Fitting a nanobody to the phosphocarrier protein NPr

This site on NPr, a phosphocarrier protein from Enterobacterales, sets exposed hydrophobic side chains on a helix beside a scattering of lysines. A binder has to cover the greasy surface while accommodating the charges and polar groups around it. All structures here, and all verdicts on whether an edit helps, hurts or changes nothing, come from computation rather than measurement.

The target sequence is: MIKETLTLNNKTGLHARPASAIAKIVGKCQSKVEFISRDKVIKGKSVIGLMTAGITGGAKVEVICEGTDEEAVFLEIKALFNAGFGEE

The starting nanobody, numbered sequentially rather than by an antibody scheme, is: QVQLQESGGGSVQAGGSLKLSCAASGRISSIGDMGWFRQAPGQDREFVATIDDDGDTDYADSVKGRFTISRDNAKNTGYLQMNSLKPEDTAVYYCAADIRTRGSSSPFELYWGQGTQVTVSS

Predicted complex (target, then binder):
Amino acid sequence: MIKETLTLNNKTGLHARPASAIAKIVGKCQSKVEFISRDKVIKGKSVIGLMTAGITGGAKVEVICEGTDEEAVFLEIKALFNAGFGEE
Amino acid sequence: QVQLQESGGGSVQAGGSLKLSCAASGRISSIGDMGWFRQAPGQDREFVATIDDDGDTDYADSVKGRFTISRDNAKNTGYLQMNSLKPEDTAVYYCAADIRTRGSSSPFELYWGQGTQVTVSS
Repeated sequence: MIKETLTLNNKTGLHARPASAIAKIVGKCQSKVEFISRDKVIKGKSVIGLMTAGITGGAKVEVICEGTDEEAVFLEIKALFNAGFGEE
Repeated sequence: QVQLQESGGGSVQAGGSLKLSCAASGRISSIGDMGWFRQAPGQDREFVATIDDDGDTDYADSVKGRFTISRDNAKNTGYLQMNSLKPEDTAVYYCAADIRTRGSSSPFELYWGQGTQVTVSS
């Protein structure tokens, strides 16, 4: 199990485009992926869940990955967060 | 190939009720979360309610206790029961759903309906 805190580096937060990018990665993996923000558990495969979580730019978000490919999927998600999803 | 269609919108006096429906059609393998959003003129689209495939719900603070989201998975249909309506609830209401299509290896993708107008007069 991987349980790590990531920082959302884009200015506009976790709107539909970043949420879709995350869900696409999670939808292809074997691991269960969840995000925790403000005591709410969000399914990583859910575009609606991710974009409605109220996660703004600069927010810290806990990500939990558990499964056979947990490390690979975590590194992909971390890369998206670090790159600011290709946005400002 | 996949379509969401809202119905049940209309005009009502303050204190009234409406029930919105959202029917998903097309080549659907599964539906994840379903949700309702609304947009008043000159404002951003705002979250109203969500329901996941296990039936767990969440609501915007402004509608808690007045609105109830539900779904019928056998019919691929979501519902929003809106009670004690206020003029501030006037908006175009959009259905959204995370849908995985048949014959696709793609993960869930977000789909939107065309919107239905809800008007609440004082």

In the starting model, the nanobody's CDR3 and framework cover target Val47, Ile48, Met51 and Thr52, while aspartates in CDR2 pair with target Lys40 and Lys43. Each step edits the best design so far, the parent.

Once F108Y is made in CDR3, the predicted interaction with the target is preserved. Both rings rest against target Lys45, and the added hydroxyl finds no new partner, so Phe108 stays.

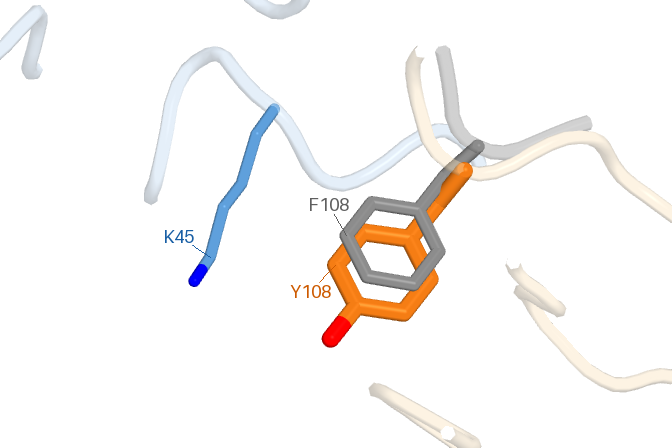
F108Y beside target Lys45, with the old side chain gray, the new one orange and target residues blue, as in all the close-ups. Dashes in these pictures mark polar contacts in a single prediction; the discussion ignores those that don't recur across predictions.

The A96Y variant is predicted to be a far weaker binder than the parent. Ala96, at the base of CDR3, sits against target Ile48. With tyrosine there the complex cannot be modelled reliably, so crowding is only a plausible explanation. The edit is dropped.

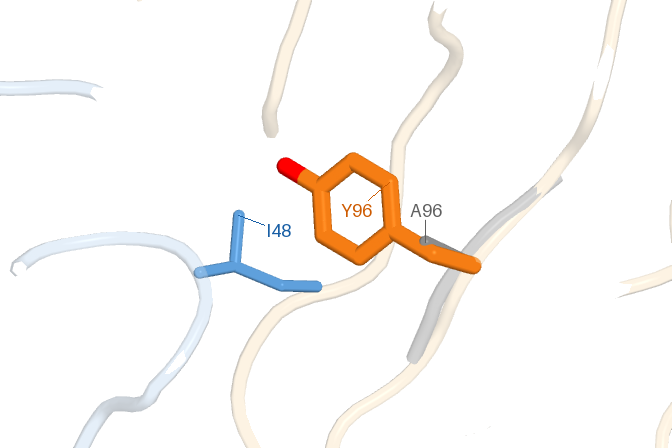
A96Y, laid onto the parent's pose, with target Ile48.

D33F, in CDR1, leaves the binder holding the target less tightly in the prediction. Asp33 hydrogen-bonds to target Ser46 and touches Ile48. Phenylalanine lies against both and reaches Gly49, but cannot make the hydrogen bond. Either that loss or the ring's bulk could be responsible, and Asp33 stays.

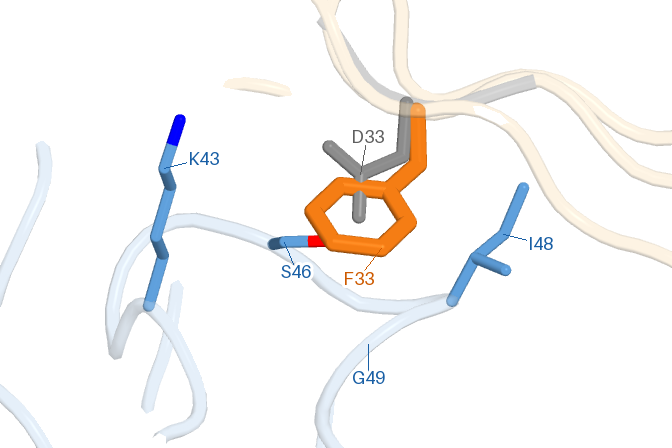
D33F with target Lys43, Ser46, Ile48 and Gly49.

When you put T50R into CDR2, predicted affinity rises. Threonine touches only target Ile48, whereas arginine extends to Gly49 as well. Glycine leaves the helix surface open, and a long side chain can probably lie across it. This design becomes the parent.

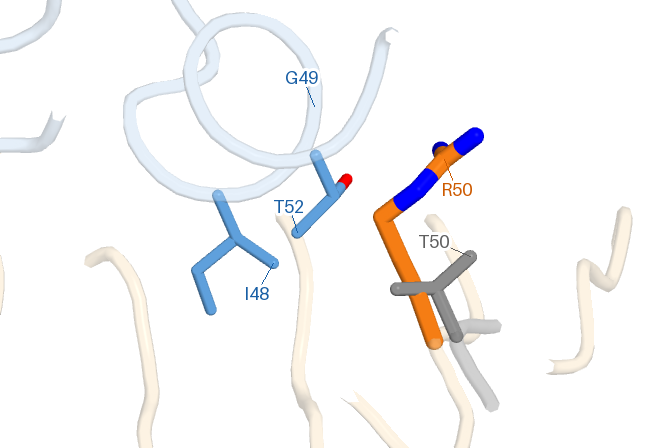
T50R with target Ile48, Gly49 and Thr52.

With D98L, in CDR3, computed binding comes out far weaker. Asp98 hydrogen-bonds to target Ser46 and to the backbone of Val47 and Ile48, as a carboxylate does when capping the start of a helix. Leucine cannot accept hydrogen bonds and keeps only a contact with Val47. The changes spread: binder Asp56 replaces Asp53 at target Lys43, Phe108 leaves Lys45, and Leu110 leaves Ile48. Asp98 looks like an anchor and is kept.

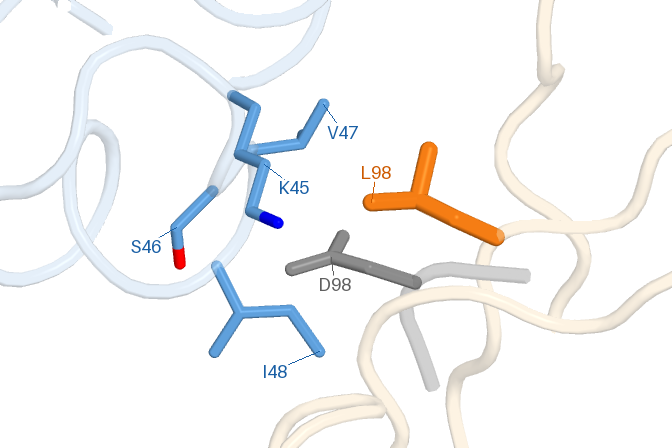
D98L with target Lys45, Ser46, Val47 and Ile48.

For R50Q, the prediction is a large drop in affinity. Glutamine retains the contact with target Ile48 but misses Gly49, just as threonine does. Arginine's reach seems to matter, though its charge may too, and it stays.

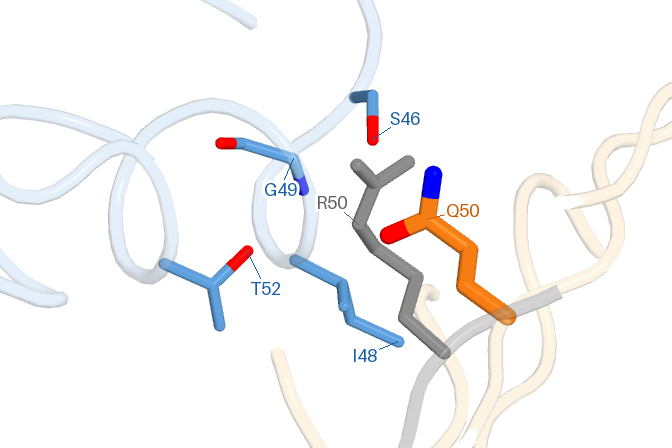
R50Q with target Ser46, Ile48, Gly49 and Thr52.

Once D33I is made, the modelled interaction is undermined. Isoleucine touches target Ile48 but gives up the hydrogen bond to Ser46. Binder Arg50 trades its contact with Gly49 for a hydrogen bond to the Thr52 backbone, and Phe37 loses touch with Ile48. The branched side chain may be jostling its neighbours, and it is not kept.

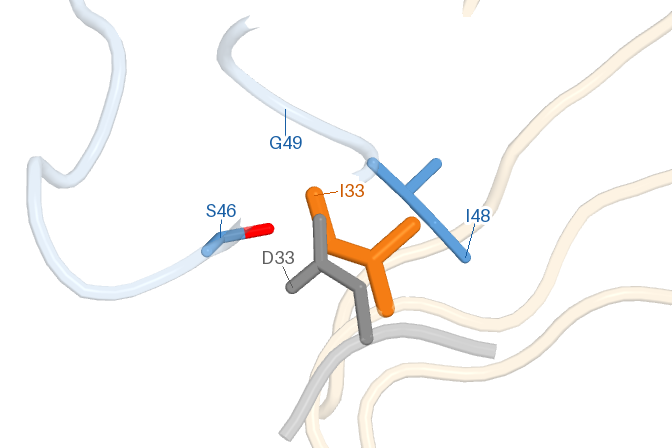
D33I with target Ser46, Ile48 and Gly49.

The A97Y variant is predicted to bind much like the parent. Alanine and tyrosine alike only graze target Ile48, so this CDR3 side chain probably points away from the interface. Binder Phe37 slips off Ile48 at no evident cost. Ala97 stays.

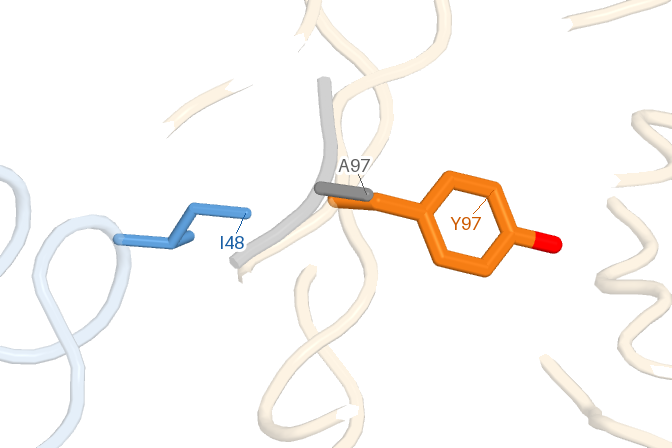
A97Y with target Ile48.

D58E, in CDR2, is expected to leave the binder holding on just as tightly. Either acid forms a salt bridge with target Lys40, whose flexible side chain can presumably absorb the extra length. The parent is unchanged.

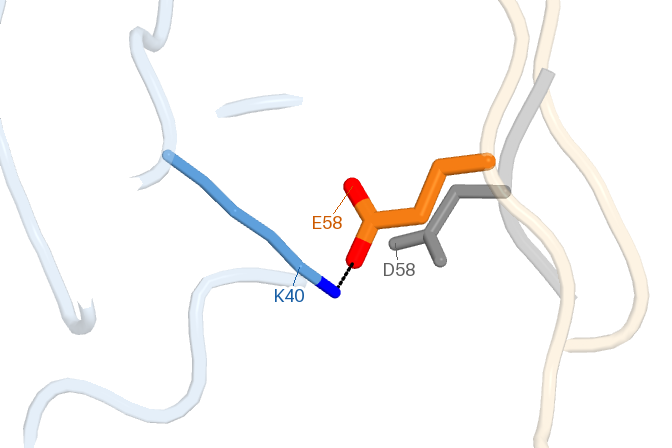
D58E with target Lys40.

When you put G32L into CDR1, computed affinity rises. Glycine makes no consistent contact, while leucine settles against Lys45 and Ser46 in the target loop preceding the helix. A lysine's hydrocarbon stem is a good partner for leucine, and covering it apparently outweighs the loss of binder Phe37's contact with Ile48. The parent now carries G32L/T50R.

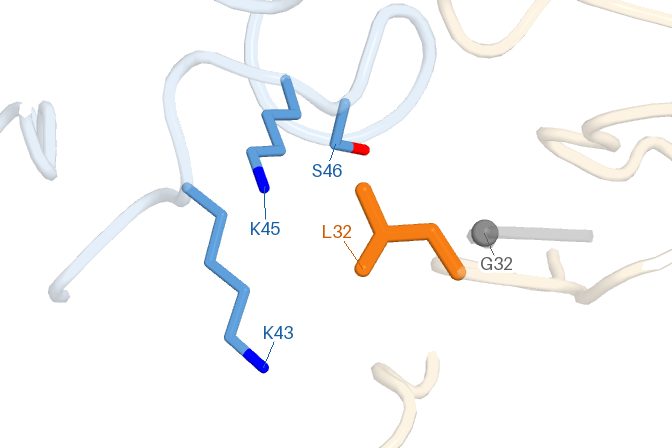
G32L with target Lys43, Lys45 and Ser46.

With D33S, predicted binding comes out about equal to the parent's. Serine keeps both the hydrogen bond to target Ser46 and the contact with Ile48, so a charge seems unnecessary here. Binder Asp52 lets go of Lys43, and Phe108 of Lys45, without a clear penalty. Asp33 remains.

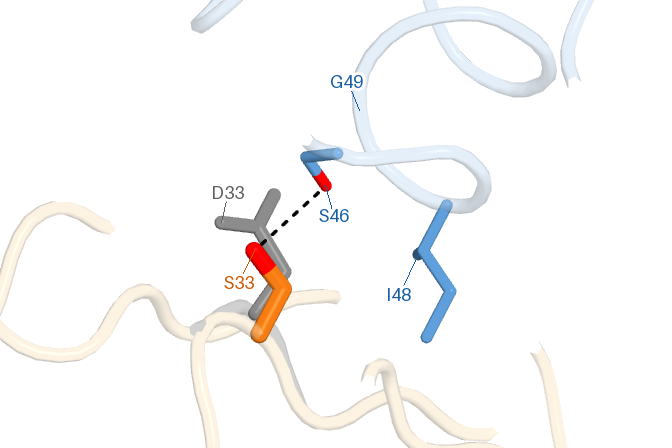
D33S with target Ser46, Ile48 and Gly49.

For P107W, in CDR3, the prediction is a gain in affinity. Proline touches Lys24, Gly27 and Lys28 on another target helix. Tryptophan gives up Gly27 but lies against both lysines, where a broad ring suits their stems and positive charges. Binder Leu110 also picks up target Met51, which may contribute. The parent becomes G32L/T50R/P107W.

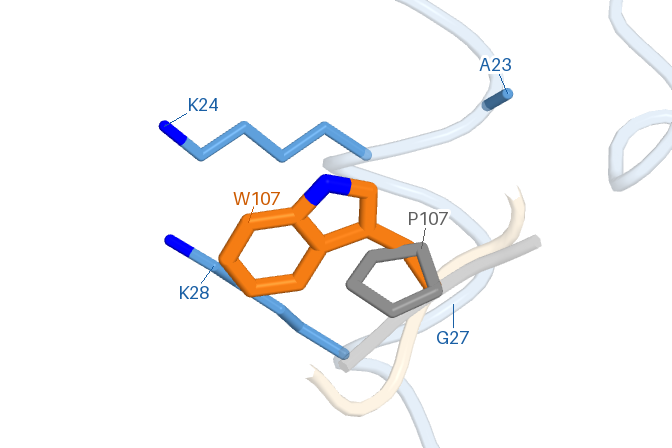
P107W with target Ala23, Lys24, Gly27 and Lys28.

Once D33G is made, the modelled interaction is preserved. Glycine loses the hydrogen bond to target Ser46 and only brushes Ile48, while binder Arg50 gains a hydrogen bond to the Thr52 backbone. Either that compensates or Asp33 contributes little. The edit is not carried forward.

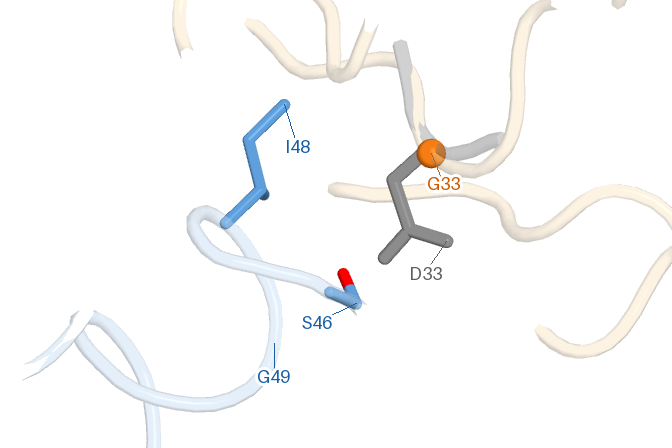
D33G with target Ser46, Ile48 and Gly49.

The A96W variant is predicted to be a weaker binder than the parent. Tryptophan adds target Met51 and Thr52 to alanine's contact with Ile48, but binder Phe37 loses both of those residues and Leu110 loses Met51. The ring appears to displace packing that already exists, which also fits the tyrosine result. Ala96 stays.

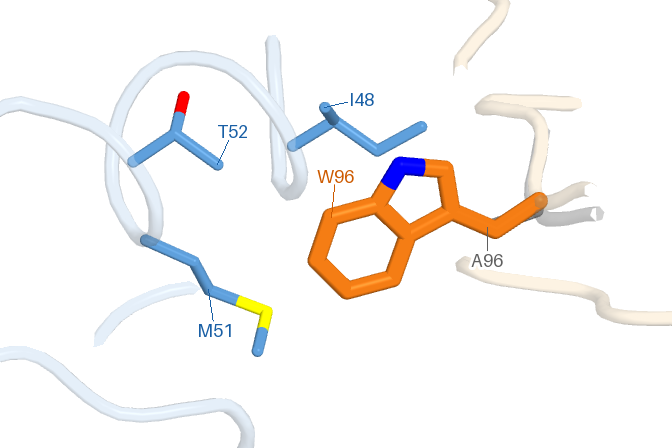
A96W with target Ile48, Met51 and Thr52.

D33A is expected to leave binding just as tight. Alanine touches target Ile48 and makes no hydrogen bond to Ser46, with nothing gained elsewhere. Although the parents differ, the series suggests that phenylalanine and isoleucine suffer from their hydrophobic bulk more than from the missing bond. The parent keeps Asp33.

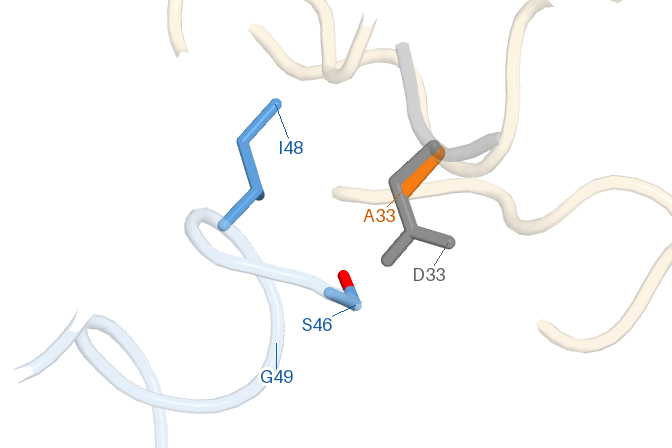
D33A with target Ser46, Ile48 and Gly49.

When you put D58E into the current parent, predicted affinity holds, as it did before. The salt bridge to target Lys40 persists, and binder Ala96 loses its contact with Ile48 to no clear effect. Asp58 stays.

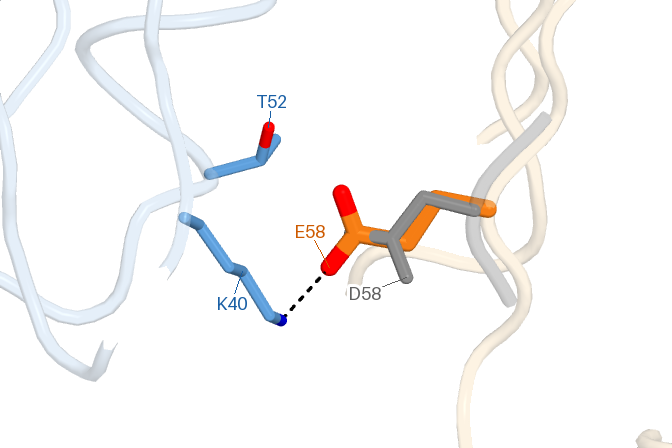
D58E with target Lys40 and Thr52.

With L32R, computed binding comes out far weaker. Leucine's packing on target Lys45 and Ser46 gives way to glancing contacts with Ala23, Gly27 and Lys45. Binder Asp33 and Phe47 gain contacts, but Asp53 loses its salt bridge to Lys43, Ala96 leaves Ile48, and Asp98 loses its hydrogen bond to Ser46. A positive charge among the target's lysines probably unsettles the region, so Leu32 is kept.

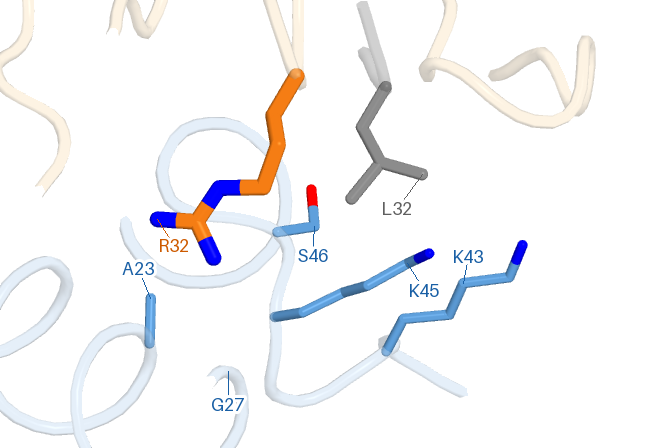
L32R with target Ala23, Gly27, Lys43, Lys45 and Ser46.

The best design overall is G32L/T50R/P107W, predicted to bind far more strongly than the starting nanobody. Its interface is modelled with confidence and includes a hydrogen bond from Arg50 to target Thr52.

Its sequence is: QVQLQESGGGSVQAGGSLKLSCAASGRISSILDMGWFRQAPGQDREFVARIDDDGDTDYADSVKGRFTISRDNAKNTGYLQMNSLKPEDTAVYYCAADIRTRGSSSWFELYWGQGTQVTVSS

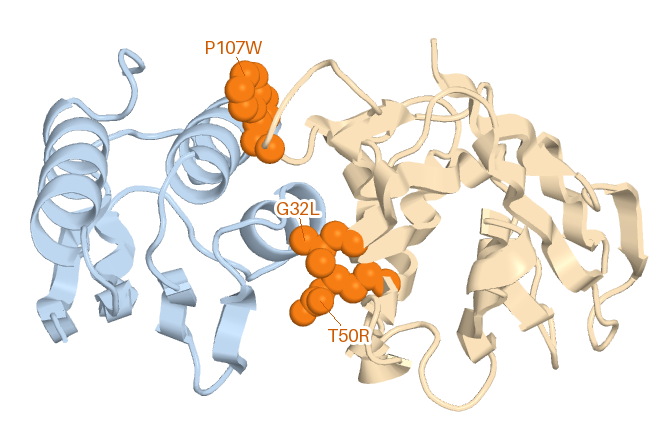
The final complex, with the target pale blue, the binder pale orange and the side chains that differ from the start as orange spheres.

The predictions favor a binder that meets the start of the target helix, Ser46 to Ile48, with a hydrogen-bond acceptor such as Asp98, and reaches across Ile48 and Gly49 with a long side chain such as Arg50. The target's lysines offer two kinds of contact. Lys45 suits a leucine at binder position 32, and Lys24 and Lys28 suit a tryptophan at 107. Lys40 pairs with either acid at 58, and Lys43 with the aspartates at 52 to 54. Those aspartates are untested by editing, as are Phe37, Phe47, Leu110 and Trp112, which cover the hydrophobic helix face.

Binder position 96 is best left small, and 33 accepts aspartate or something smaller. The predictions argue against bulky hydrophobic residues at either, against arginine at 32, against shortening Arg50, and against trading the hydrogen bonds of Asp98 for a greasy side chain.